The target was the protein component of ribonuclease P from Candidatus Magasanikbacteria, or possibly one domain of it. Its sequence: MLKKTHRLRKSKDYKRLVQNSRSYRFGALSVRVKPNQKNITRVGVVAGIAISKKAVVRNRVRRQLQEIMRLFLKEEKVRQGFDIMVRPDARAISLSYDKLRETLGNILQKVGVYAN

The binder was a nanobody, numbered here sequentially along its chain. Its starting sequence: QVQLVETGGGLVQPGGSLKLSCAASGSSVSIYIMGWYRQAPGKQRELVATMANEALTDSEDSVKGRFTISRDNAKNTVYLQMNSLKPEDTAVYYCNALDTTYSANSYWGQGTQVTVSS

Backbone model:
């Protein structure tokens, strides 16, 4: 689970991301990123009903992506100072954890917030 | 560590334009989240615009559409293009570099005065 300090929680912060950033897609995942002028990166995963009507399925994918981001932050693979929103689509349901991790790492590298 | 020097401030009429420069030395601007702040007399310093790279920028609502942050990595310089200036934009403008590592250091320039008056 992401540490509380690394969680993007307030609706206003999500609203600013949606209004003021581009969406970057790679395969079954997309992200929105903006600099936040804080000393810490904050992450939110948005797994909406569009990926599945079943809450159990949505929650599984959300927890997988949250765990991937937790490890990226713990291993210092993601630079500090960004707000990041991660959104899976329905194709993410059938991907393994390792494929989700690879895909998310590739997006973060492409947008310029991955350290390696 | 990076040193920052702002230039380009001055006196301008309402509706006018100015382009501020933030020249960096000691380190590349490309490894920082760069920002422009401003401080009017008697007020708190406020964020104006911020940039991590050409695709990752943001600006405050009060200046959105009028001010644009940009950079030239070859010149190691960050810019603030200010259009449609209003008296309310009068302030000292500061450049800031925020370290994206887990050390979280930041560095400030000395500021440049922008005055908008009729």
């Amino acid at each position: 689970m992401l540490k509380k300090t690394h969680r993007l929680r307030k609706s206003k912060d999500y609203k600013r991301l949606v209004q003021n950033s581009r969406s970057y897609r790679f395969g079954a995942l997309s992200v929105r990123v903006k600099p936040n002028q804080k000393n810490i990166t904050r992450v939110g995963v948005v797994a909406g009903i569009a990926i599945s009507k079943k809450a159990v399925v949505r929650n599984r994918v959300r927890r997988q992506l949250q765990e991937i981001m937790r490890l990226f932050l713990k291993e210092e693979k993601v630079r500090q100072g960004f707000d990041i929103m991660v959104r899976p689509d329905a194709r993410a349901i059938s991907l393994s954890y390792d494929k989700l991790r690879e895909t998310l790492g590739n997006i973060l590298q492409k947008v310029g917030v991955y350290a390696n | 560590q990076v040193q920052l020097v702002e230039t380009g401030g001055g006196l301008v009429q309402p509706g006018g334009s100015l382009k501020l420069s933030c020249a960096a030395s000691g380190s590349s601007v490309s490894i920082y989240i760069m920002g422009w702040y401003r401080q009017a007399p008697g007020k708190q310093r406020e964020l104006v615009a911020t940039m991590a790279n050409e695709a990752l920028t943001d600006s405050e609502d009060s200046v959105k559409g009028r001010f644009t942050i940009s950079r030239d990595n070859a010149k190691n310089t960050v810019y603030l293009q200010m259009n449609s200036l209003k008296p309310e934009d009068t302030a000292v403008y500061y450049c800031n570099a925020l370290d994206t590592t887990y050390s979280a250091n930041s560095y400030w320039g000395q500021g440049t005065q922008v005055t908008v008056s009729s």

The site spanned a strand surface around the target's Val33, Pro35 and Phe82, neighboring loops, and basic residues such as Arg16, Lys34 and Arg79. Nothing was measured in a lab: structures and binding effects alike came from computation.

## Variant 1: A55L

A55L, in CDR2, was predicted to boost binding and became the running best. Ala55 had only grazed the target's Tyr24, whereas leucine also reached Lys110 and Val111, perhaps covering more nonpolar surface. Elsewhere, the binder's Ala104 gained a backbone hydrogen bond to the target's Asn39.

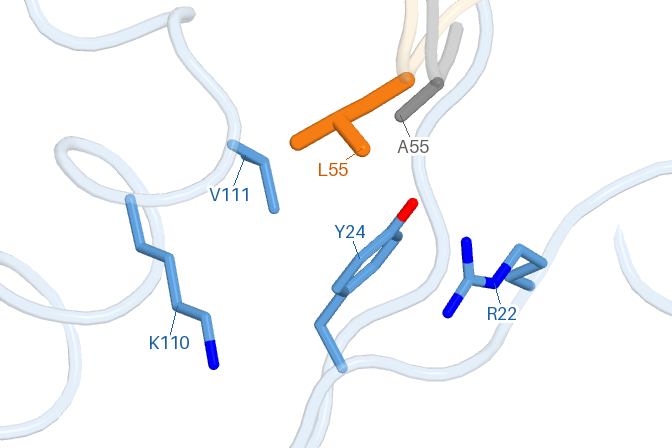
A55L near Arg22, Tyr24, Lys110 and Val111, with the old side chain gray, the new one orange and target residues blue. These views use one predicted model apiece and draw its polar contacts as dashes; a bond that most other predictions lack is treated as absent in the text.

## Variant 2: L55S

L55S sharply diminished predicted binding. Leucine's light contacts with the target's Tyr24, Lys110 and Val111 gave way to a complex that could not be modelled confidently. Small, polar serine may suit this spot less than either alanine or leucine.

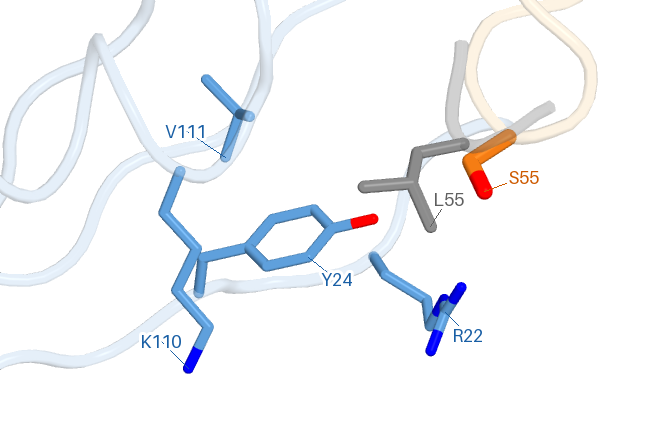
L55S near the target's Arg22, Tyr24, Lys110 and Val111.

## Variant 3: L55S and T101G

Pairing L55S with T101G in CDR3 was also predicted to diminish binding greatly. Thr101 had only brushed the target's Gln80, and the variant had no reliable pose. L55S had done as much alone, so glycine's effect remained unknown.

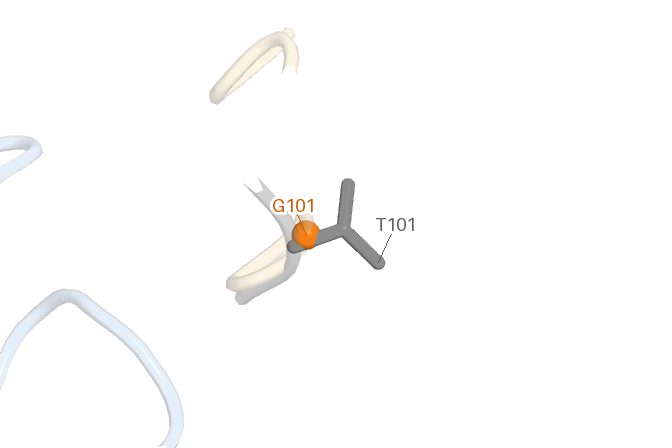
T101G laid onto the earlier pose, with no target residue close enough to draw.

## Variant 4: N53Y

With N53Y in CDR2, predicted binding fell steeply. Asn53 had hydrogen-bonded to the backbone of the target's Val111, and the tyrosine variant could not be placed with confidence. A bulky ring probably cannot reproduce that short-range bond.

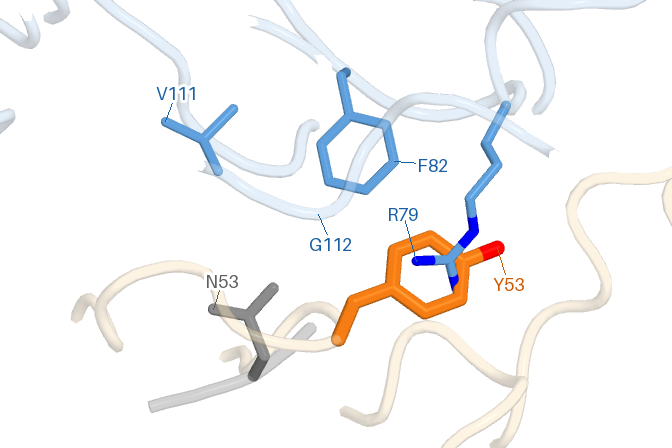
N53Y laid onto the earlier pose, near the target's Arg79, Phe82, Val111 and Gly112.

## Variant 5: L98S

L98S, in CDR3, boosted predicted binding and was carried forward. Leu98 had skimmed the target's Lys38 and Asn39; serine skimmed only Asn39, and the binder's Ala104 lost its hydrogen bond. The contacts do not explain the gain, though serine may sit more comfortably beside this polar loop.

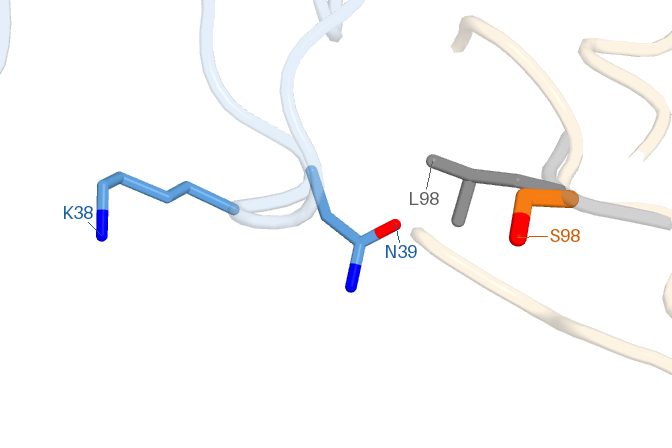
L98S beside the target's Lys38 and Asn39.

## Variant 6: N53S and T101I

Together, N53S and T101I were predicted to diminish binding severely. Asn53 had bonded to the target's Val111 backbone and Thr101 had grazed Gln80, but now no dependable pose emerged. Serine may be too short for that bond, although isoleucine could also be responsible.

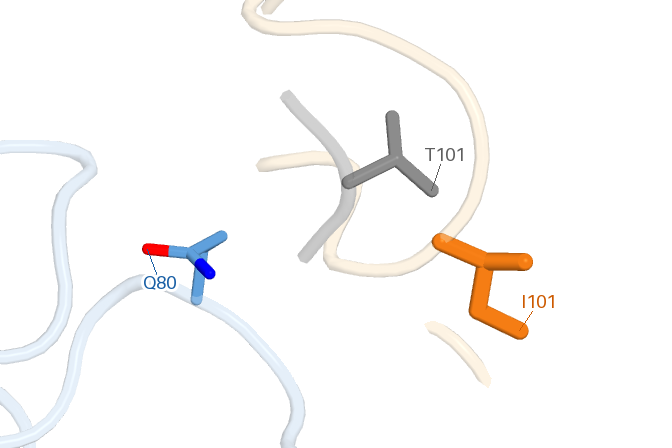
T101I laid onto the earlier pose, near the target's Gln80.

## Variant 7: L55G and D58A

L55G with D58A, both in CDR2, greatly diminished predicted binding. The nanobody adopted a different pose, where Gly55 kept none of leucine's contacts and Ala58 lay against the target's Gly112, replacing aspartate's salt bridge to Lys34. Either loss could have loosened the original arrangement.

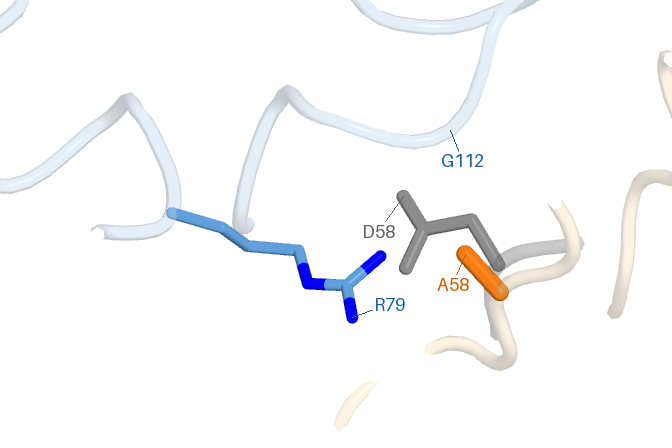
D58A near the target's Arg79 and Gly112, with the old binder laid onto the new pose.

## Variant 8: L56I and D58N

The CDR2 swaps L56I and D58N were predicted to diminish binding. The pose changed again. Ile56 retained leucine's packing against the target's Val33, Pro35 and Phe82 and added Val111. Asn58 left Lys34, instead resting against Arg79 and Gly112 and hydrogen-bonding to the Tyr114 backbone. The lost negative charge is a plausible cause, but neither swap was tested alone.

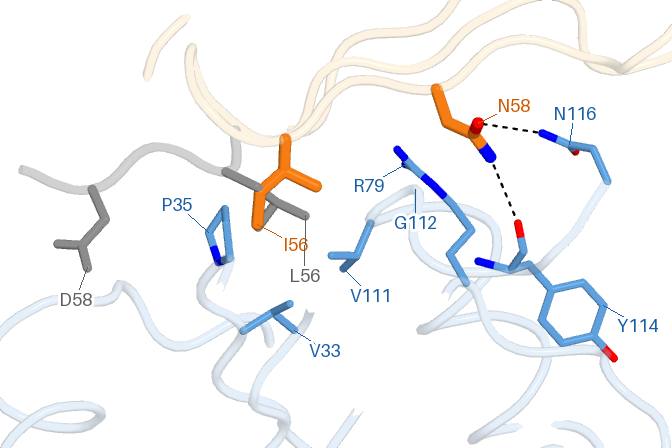
L56I and D58N among the target's Val33, Pro35, Arg79, Val111, Gly112 and Tyr114.

## Variant 9: T50N and T57I

Predicted binding got a boost from T50N and T57I in CDR2, and both joined the running best. Asn50 packed against the target's Pro35 as threonine had, while Ile57 kept the same faint contacts with Asn20 and Pro35. These unchanged contacts neither explain the gain nor single out a swap.

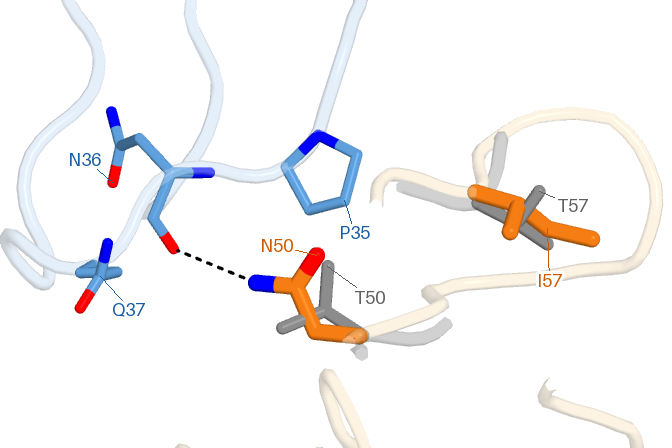
T50N and T57I near the target's Pro35, Asn36 and Gln37.

## Variant 10: I31N and S103T

I31N in CDR1 and S103T in CDR3 left predicted binding about the same and were not kept. Both residues at position 31 merely brushed the target's Arg79, and neither at 103 made steady contact. The binder's Thr100 gained packing against the target's Phe82, without evident benefit.

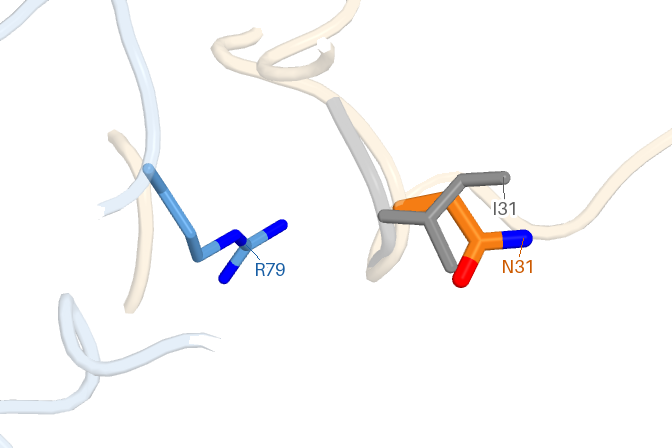
I31N beside the target's Arg79.

## Variant 11: L56M and T100K

Combining L56M with the CDR3 swap T100K was predicted to diminish binding drastically. Leu56 had packed against the target's Val33 and Phe82, while Thr100 had packed against Arg79 and hydrogen-bonded to it and the Gln80 backbone. No trustworthy pose remained. Lysine might be repelled by Arg79, or flexible methionine might fit less snugly.

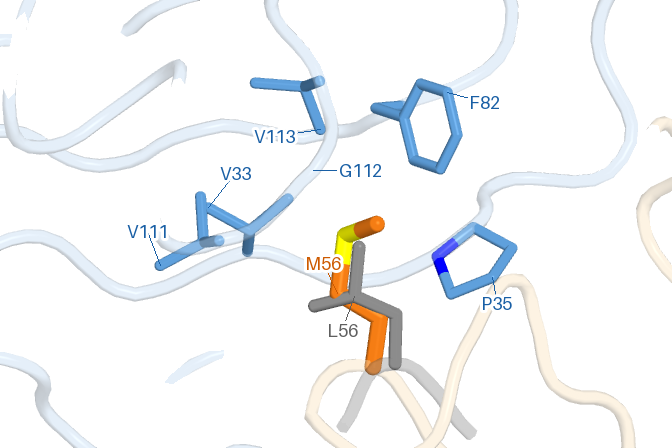
L56M near the target's Val33, Pro35, Phe82 and Val111.

## Variant 12: L55I and D58R

A steep drop in predicted binding followed L55I and D58R. Leu55 had lightly touched the target's Tyr24, Lys110 and Val111, and Asp58 had packed against Lys34 and Pro35, forming a salt bridge with the lysine. The new pose was uncertain. Arginine would bring positive charge to a positive patch, though isoleucine's different branching may also have mattered.

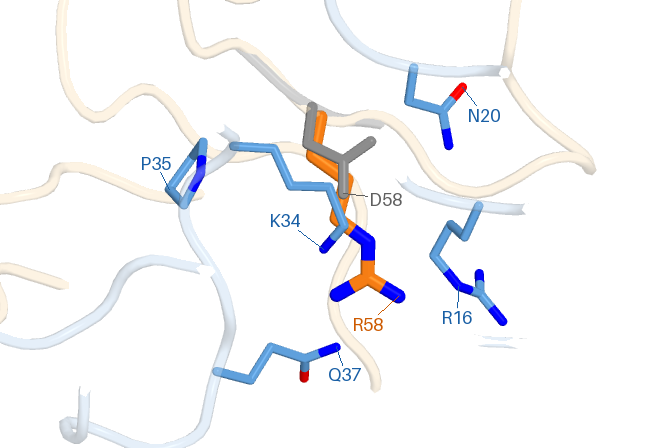
D58R laid onto the earlier pose, near the target's Arg16, Asn20, Lys34, Pro35 and Gln37.

## Variant 13: S28T

S28T, in CDR1, made no appreciable difference to predicted binding and was set aside. Neither serine nor threonine touched the target consistently. Elsewhere, the binder's Lys64 came close to the target's like-charged Arg16.

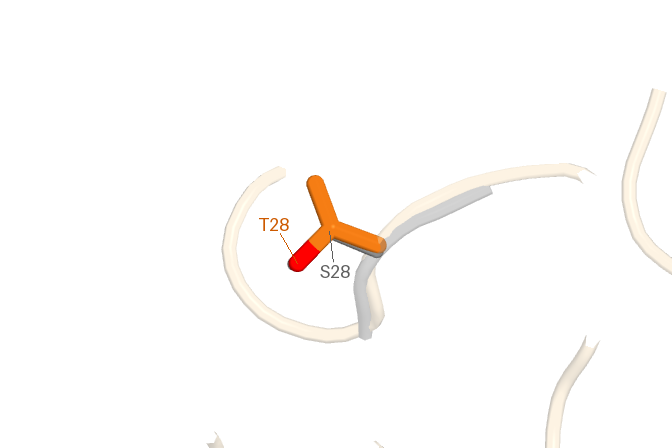
S28T, with no target residue close enough to draw.

## Variant 14: I31N

On its own, I31N left predicted binding essentially unchanged, so the running best stood. Asparagine grazed the target's Arg79 just as isoleucine had, suggesting that this side chain matters little.

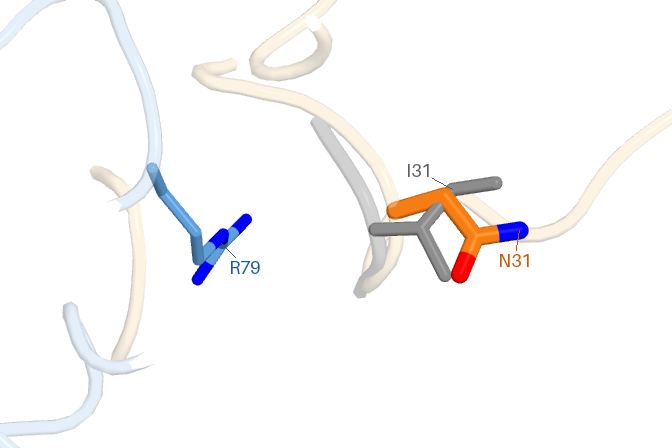
I31N next to the target's Arg79.

## Variant 15: D99S and S103T

The CDR3 pair D99S and S103T was predicted to boost binding and became the running best. Asp99 had made no steady contact, whereas serine lightly touched the target's Asn39 and Gln80. Position 103 still made none, but the binder's Tyr102 gained packing against the target's Val78. The loop may have settled better, though D99S was never tested alone.

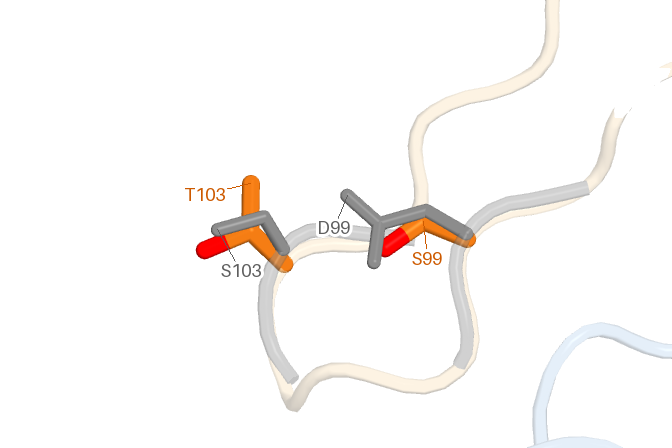
D99S and S103T, with no target residue close enough to draw.

## Variant 16: N50K and S98Y

N50K with S98Y heavily diminished predicted binding. By now Asn50 both packed against the target's Pro35 and hydrogen-bonded to the Asn36 backbone, while Ser98 skimmed Asn39. The variant found no convincing pose. Either larger side chain could have crowded this loop.

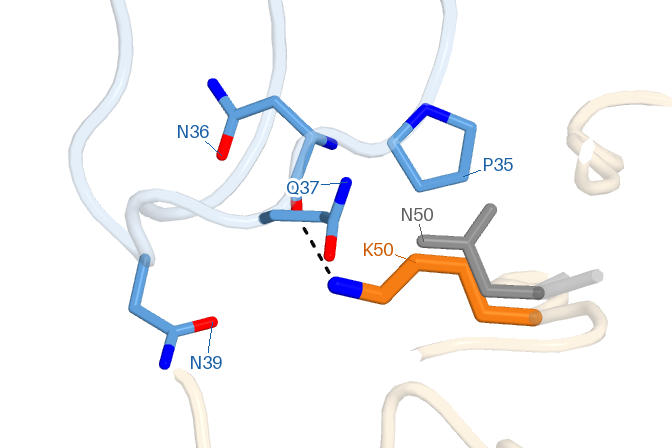
N50K near the target's Pro35, Asn36, Gln37 and Asn39.

## What the target wants

The overall best was variant 15, carrying T50N, A55L, T57I, L98S, D99S and S103T. It had a confidently modelled interface and was predicted to bind far better than the start. Its sequence: QVQLVETGGGLVQPGGSLKLSCAASGSSVSIYIMGWYRQAPGKQRELVANMANELLIDSEDSVKGRFTISRDNAKNTVYLQMNSLKPEDTAVYYCNASSTTYTANSYWGQGTQVTVSS

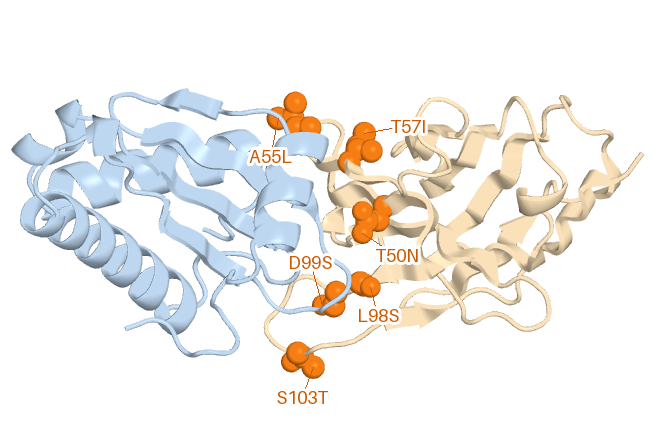
The final complex, with the target pale blue, the binder pale orange and side chains that differ from the start as orange spheres.

The predictions favor a nonpolar core, with the binder's Ile33, Ala52 and Leu56 against the target's Phe82, and Leu56 also covering Val33. At binder position 55, leucine did best, beside the target's Tyr24 and Val111.

Around that core, they favor acidic side chains facing the target's basic patch: the binder's Asp58 paired with Arg16 and Lys34, and its Asp61 with Arg16. The binder's Asn50 and Asn53 supplied compact hydrogen-bonding groups for the target's backbone at Asn36 and Val111. In CDR3, Thr100 engaged the target's Arg79 and Gln80, while Tyr102, never varied, combined ring packing with hydrogen bonds to the Leu73 and Val78 backbones. Serine suited position 98 and was part of the favored pair at 99 and 103, whereas the swaps at 28 and 31 mattered little.

The predictions argue most directly against serine at binder position 55 and tyrosine at 53. Removing the negative charge at 58, adding lysine at 50 or 100, and placing tyrosine at 98 also look risky, although each was only tried alongside another swap.